Q: The target is a pentapeptide repeat-containing protein from Pseudonocardiaceae.

Target sequence: MTEVVNTGSTFEECTFGNVKFNASRHASAAFINCTFKRCNLFDTEFEGCKLVGSVFSECTTRPMRVRGGDWSFAVLSGLDLRNCVFRDVRMRETDLTAADCEKAEFLNVDMASAQLDRIRLVGADLRGSDISALNPLNAEVKGAIIGVEQAMTIAQSLGFTVR

Starting binder: DLYLIIELSDGAYITSKKITLPDPSSELVIVIPKSNFNNDDDKTVVDIYDDDDNELLHIDPKGEVTVSDNGQVIVEDDDDDIIITIRPR

Co-folded model of the target and the binder:
């Protein structure tokens, strides 16, 4: 098993299987097109990191904290992301299909063109995020917190004209 | 550039294609519990290579360490763990 304190390392097309990342801290690191399979990411922090195109499957991910950086094209589908924090991060075209994001925080997150089908956002805080890809008819949104501008976006996605 | 091949008897593994430590102050620390070595399954492999295919580190299933003299990889034996520190060349 490996545990990593990681500043500035770049991993390209690496596979991590059954690795214990729990309580690890990653600053300004990059994991480009990597695969994380059955990894333990409990209490893991990513700050200013690039995870472009990386795939996570069967990982333990709560709580996980992400600040800044670029997670575009990452695959997080089906993961248990309850109570996770994503703040100030680019997540364009990120696959969150069927992820459980109950009480998660997506604060100032760019989720343009993300895959959000069947995402569970019960009680999640979405304020400041680009949720233009969210179809509330194909997601669980009870109790999710949004701002006024996001409410207008939701109305438009349902076919309303907002003036 | 570096690449790692690590497979441990406890089932953890890392297969890398490319690892770069671009900042001279960068450092990567890997901690492997000693329980992965000197057991009957002989599954543990730890290999690190540079981009010229020079072997920087090999640890066999019995825990015997072969490490390059160039100082890029340092192996420390702690009470319960093998600690591998990798620095830029």
């Amino acid at each position: 098993m490996t545990e990593v304190v990681n500043t500035g390392s770049t991993f390209e097309e690496c596979t991590f299987g059954n690795v214990k990342f729990n309580a690890s801290r990653h600053a300004s690191a990059a994991f480009i097109n990597c695969t994380f399979k059955r990894c333990n990411l409990f209490d893991t922090e990513f700050e200013g990191c690039k995870l472009v195109g990386s795939v996570f499957s069967e990982c333990t991910t709560r709580p996980m904290r992400v600040r800044g950086g670029d997670w575009s094209f990452a695959v997080l589908s089906g993961l248990d992301l309850r109570n996770c924090v994503f703040r100030d991060v680019r997540m364009r075209e990120t696959d969150l299909t069927a992820a459980d994001c109950e009480k998660a925080e997506f604060l100032n997150v760019d989720m343009a063109s993300a895959q959000l089908d069947r995402i569970r956002l019960v009680g999640a805080d979405l304020r400041g995020s680009d949720i233009s890809a969210l179809n509330p008819l194909n997601a669980e949104v009870k109790g999710a917190i949004i701002g006024v501008e996001q409410a207008m976006t939701i109305a438009q996605s349902l076919g309303f004209t907002v003036r | 550039d570096l690449y790692l091949i690590i497979e441990l008897s406890d089932g953890a593994y890392i297969t890398s294609k490319k690892i770069t430590l671009p900042d001279p102050s960068s450092e990567l620390v890997i901690v492997i519990p000693k329980s992965n070595f000197n057991n009957d399954d002989d599954k543990t492999v730890v290999d690190i290579y540079d981009d010229d295919d020079n072997e920087l580190l090999h640890i066999d299933p019995k825990g015997e360490v072969t490490v390059s003299d160039n100082g890029q990889v340092i192996v420390e034996d702690d009470d319960d763990d093998i600690i591998i520190t990798i620095r830029p060349r």

A: All structures and binding outcomes here are computed rather than measured.

Q: What do K18->A, L21->D and V29->I do to the starting binder?

A: They give a predicted loss. A18 keeps the backbone hydrogen bond to target E12, but lacks lysine's packing and salt bridge there. D21 gives up leucine's contact with target S9. New contacts between binder residues 26–29 and target V5–G8 apparently cannot compensate. The starting design remains the parent, on which further substitutions are made.

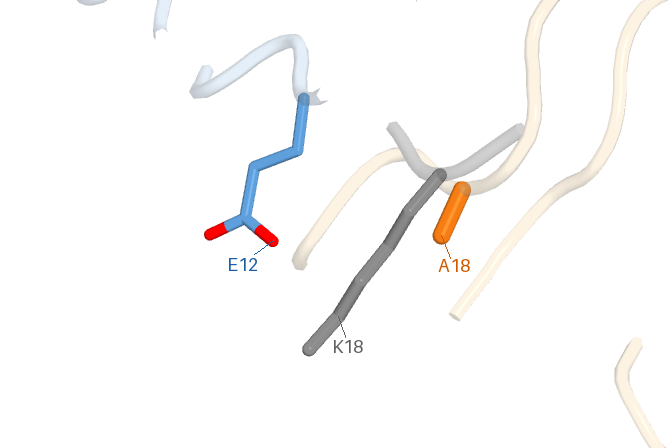
K18->A beside target E12, with the old side chain gray, the new one orange and target residues blue. Here and below, any dashes link polar atoms that lie close in one sampled model; only those that persist from model to model count as bonds in the text.

Q: What about L8->Q, K18->L and I32->N?

A: Predicted binding is greatly reduced, and the binder cannot be placed reliably. Leucine cannot replace K18's salt bridge to target E12. L8 and I32 have no stable target contacts, so making these strand residues polar may instead disturb the binder's fold.

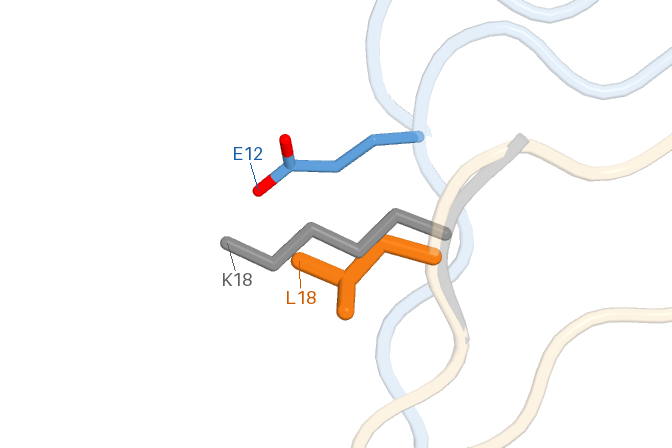
K18->L next to target E12.

Q: How does the design with S16->V, K17->L and I19->Y fare?

A: It is a predicted loss, with an uncertain binding position. In the parent, these residues lie against target C14, E13 and F11, respectively. Leucine removes a positive charge beside acidic E13, and tyrosine may be too bulky against F11, though neither is tested alone.

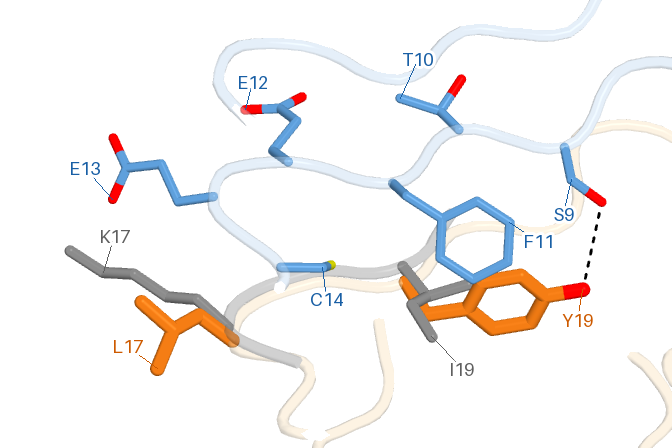
I19->Y and K17->L along target S9 through C14.

Q: And K17->H, I19->L and L21->H?

A: Predicted binding is essentially unchanged. H17 still meets target E13, L19 preserves the hydrophobic contact with F11, and H21 hydrogen-bonds to S9. Binder residues 26–28 gain contacts with target N6–G8, while binder S16 loses target C14. These shifts may balance out, and the parent stays.

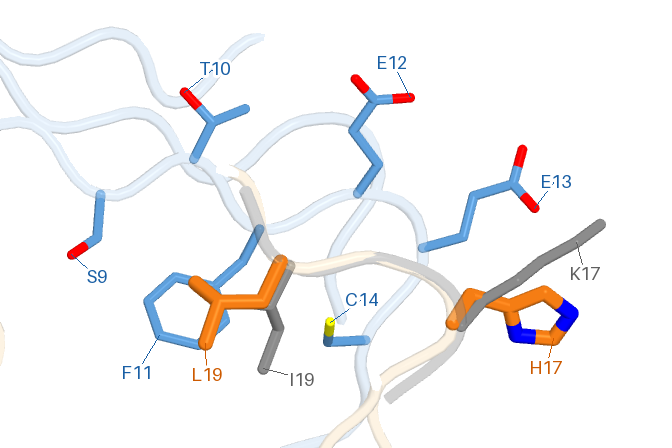
K17->H and I19->L with target residues S9 through C14.

Q: What happens with L8->F, Y13->M and I32->F?

A: The set is predicted to be very harmful, leaving no dependable model of the complex. The parent's Y13, in its second strand, rests against target T15 and G17 and forms a backbone hydrogen bond with G17. Methionine may fit there less well than a flat ring, or the added phenylalanines may crowd the binder's fold.

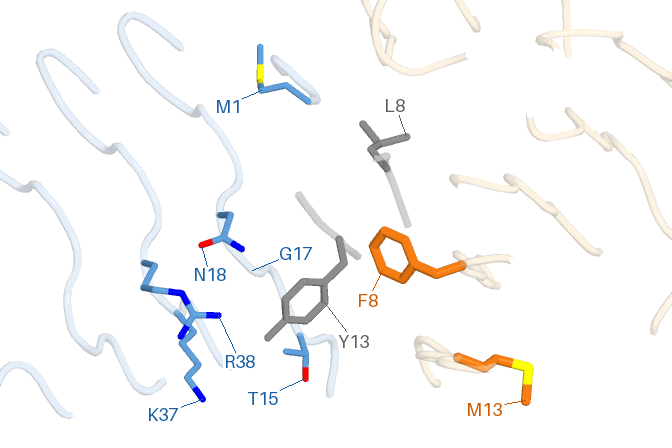
Y13->M and L8->F overlaid on the parent's pose, with target residues including T15, G17 and N18.

Q: Where do G11->S, A12->Y and T20->L lead?

A: To a predicted loss, with the binder's placement in doubt. The parent's G11 backbone hydrogen-bonds to target N18, and A12 nestles against the same residue, so larger side chains may not fit. T20 pairs with target T10 through its backbone, which leucine could in principle also do.

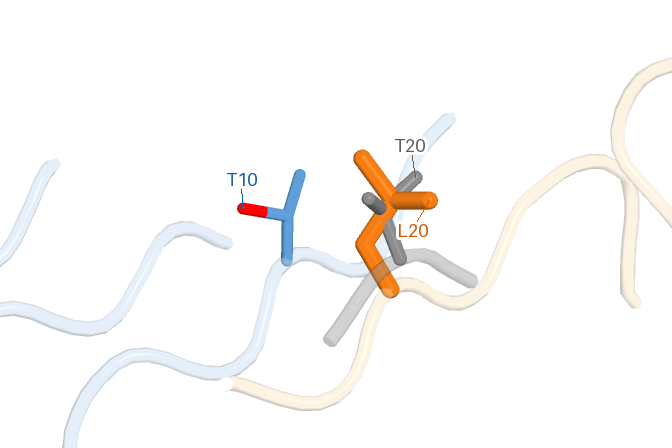
T20->L opposite target T10.

Q: What comes of A12->L with L28->A?

A: A large predicted loss, and no trustworthy bound arrangement. Leucine adds bulk where alanine meets target N18. Meanwhile, shortening L28 in the binder's fourth strand removes most of the side chain that touches target F11. Crowding, lost hydrophobic contact or both could be responsible.

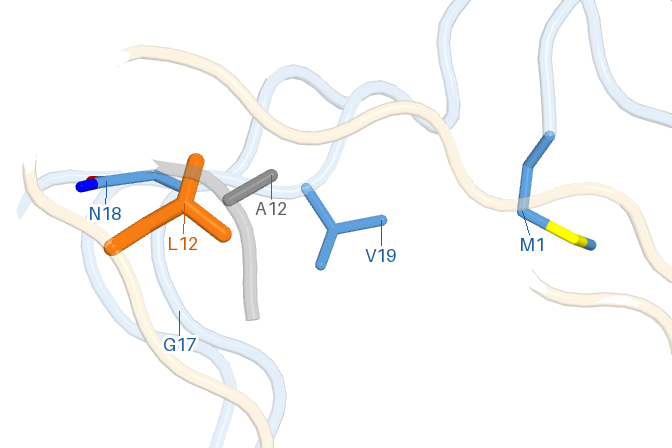
A12->L near target G17, N18 and V19.

Q: How about T15->Q and I19->V?

A: Predicted binding is improved, and this design becomes the parent. Q15 retains the backbone hydrogen bond to the target's T15, and the smaller V19 still sits against target F11. Binder E27 gains a backbone hydrogen bond to target T7, but that also appears in designs that do not improve, so the contacts do not fully explain the gain.

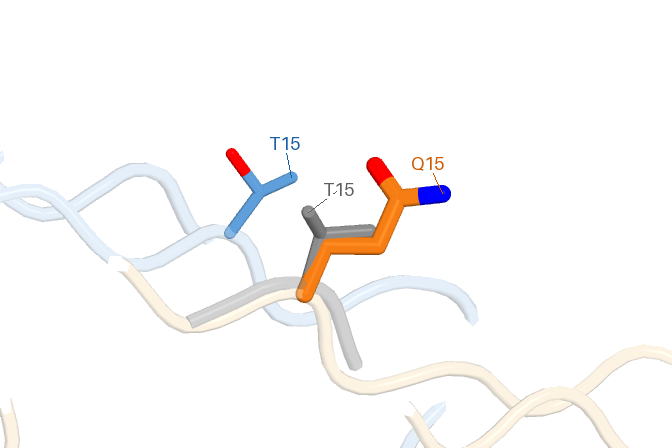
Binder T15->Q across from target T15.

Q: What is the effect of L8->F, K18->F and L21->K?

A: Predicted binding drops sharply, and the docking is unresolved. Phenylalanine cannot supply K18's charge pairing with target E12. L21 only grazes target S9 in this parent, and L8 makes no lasting target contact. The salt bridge is a plausible cause, although L8->F also features in an earlier large predicted loss.

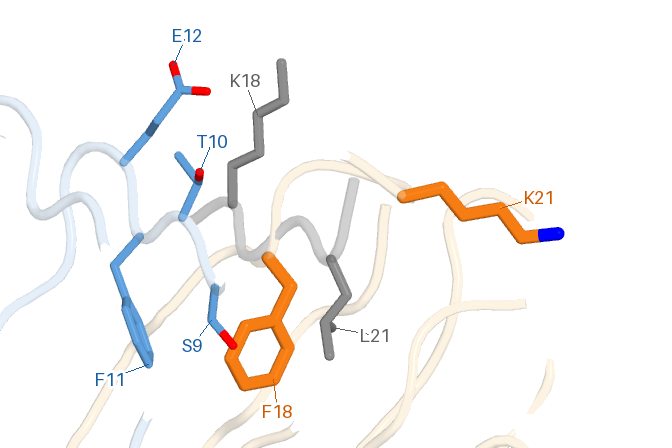
K18->F and L21->K superimposed on the parent's pose beside target S9 through E12.

Q: What do L28->F, V29->T and I74->T bring?

A: A large predicted gain, making this the new parent. F28 keeps leucine's contacts with target N6 and F11 and also reaches S9. T29 lies against target V4, whereas valine made a backbone hydrogen bond to V5. Position 74 stays clear of the target. The broader aromatic surface at 28 is a plausible contributor, but no design isolates it.

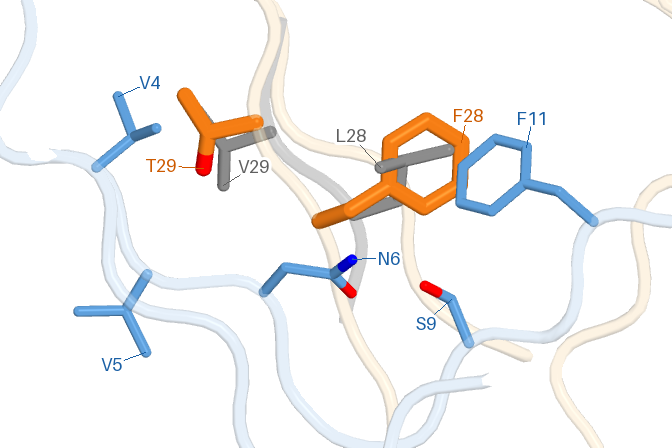
L28->F and V29->T among target V4, V5, N6, S9 and F11.

Q: What about K18->E together with F28->K?

A: The pair is predicted to be very harmful, and no reliable complex emerges. E18 would face target E12 with a like charge in place of a salt bridge. K28 would put a charge where the ring covers target N6, S9 and hydrophobic F11. Either could be costly.

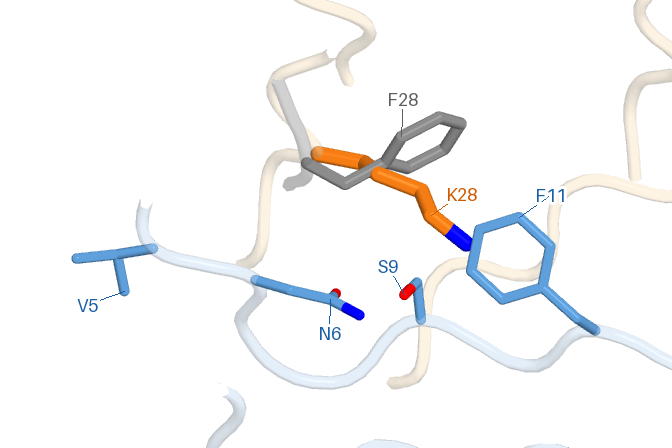
F28->K laid onto the parent's pose near target V5, N6, S9 and F11.

Q: And Y13->G with F28->L?

A: Predicted binding is much reduced, with the binder's position unsettled. Glycine removes the ring lying against target T15 and G17 and may loosen the strand. Leucine at 28 is compatible with binding in earlier models, which casts suspicion on Y13->G, though the smaller side chain against target F11 may cost something too.

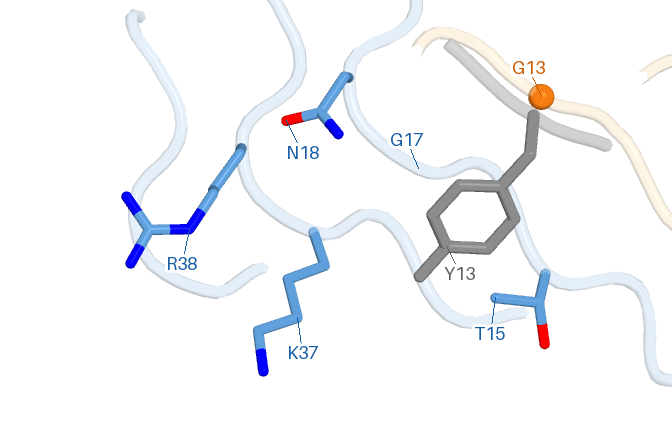
Y13->G with target T15, G17, N18, K37 and R38.

Q: How do G11->F and F28->E turn out?

A: The predicted loss is large, and the bound geometry is uncertain. Phenylalanine may obstruct the close approach of G11's backbone to target N18. Glutamate trades the aromatic contact with target F11 for a charge that would be costly to bury.

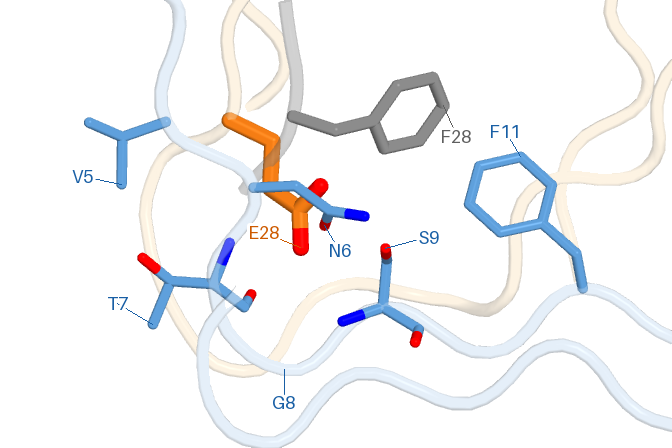
F28->E overlaid on the parent's pose, alongside target V5 through S9 and F11.

Q: What follows from T20->N and D81->R?

A: These are predicted to be harmless, with no clear gain, so the parent stays. N20 preserves the backbone hydrogen bond to target T10, an interaction that does not require threonine's side chain. D81 only brushes target M1, and R81 has no persistent contact, so little appears to be at stake there.

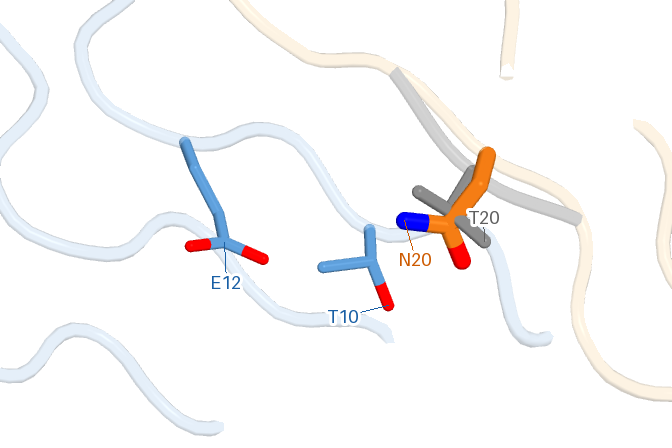
T20->N beside target T10 and E12.

Q: What happens with S26->I and E27->K?

A: They produce a large predicted loss. In the binder's loop, I26 still touches target G8 but has no hydroxyl to hydrogen-bond to its backbone. K27 loses the backbone bond to target T7 and only skims V5 through T7, while binder F28 loses target S9. Since lysine has the same backbone groups as glutamate, this suggests the whole segment shifts.

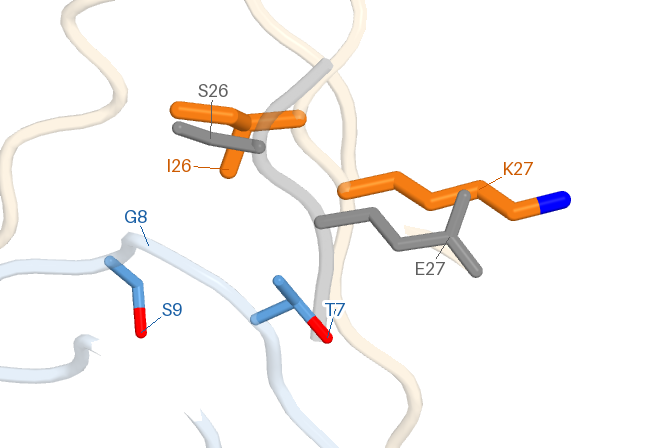
S26->I and E27->K facing target T7, G8 and S9.

Q: Which design is best overall?

A: The one carrying T15->Q, I19->V, L28->F, V29->T and I74->T. Its predicted binding is greatly improved over the start, and its interface is modelled with confidence.

Final binder: DLYLIIELSDGAYIQSKKVTLPDPSSEFTIVIPKSNFNNDDDKTVVDIYDDDDNELLHIDPKGEVTVSDNGQVTVEDDDDDIIITIRPR

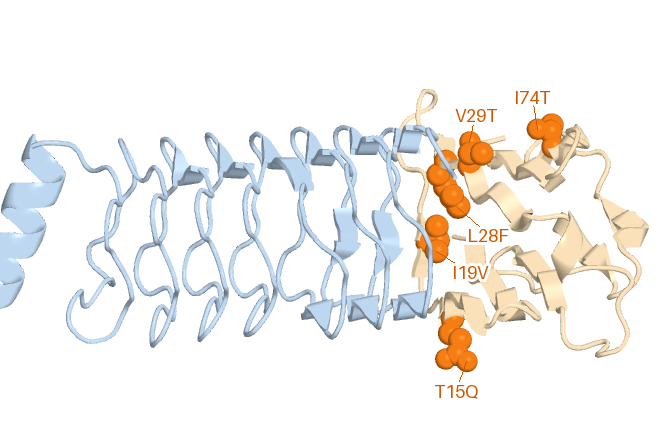
The whole final complex, with the target pale blue, the binder pale orange and side chains that differ from the start as orange spheres.

Q: What does this target want from a binder?

A: The predictions favor strands that pair with the target's backbone: binder Y13 with target G17, Q15 with T15, K18 with E12, T20 with T10, and E27 with T7. Because substitutions come in groups, the side-chain preferences are inferences.

Around target F11, they favor an aliphatic residue at binder position 19 and a large hydrophobic one at 28, where the best design has phenylalanine. They also favor tyrosine at 13, small residues at 11 and 12 beside target N18, and serine at 26 to hydrogen-bond with target G8. Binder K17 and K18 form salt bridges with target E13 and E12 in the final model. Histidine is tolerated at 17, but every design replacing K18 is a predicted loss. Position 20 accepts either threonine or asparagine.

The predictions argue against bulk near target N18, a charged or tiny side chain at binder position 28, and changes that disturb binder residues 26 and 27. Binder L8 and I32 also look worth keeping, possibly because they support the fold.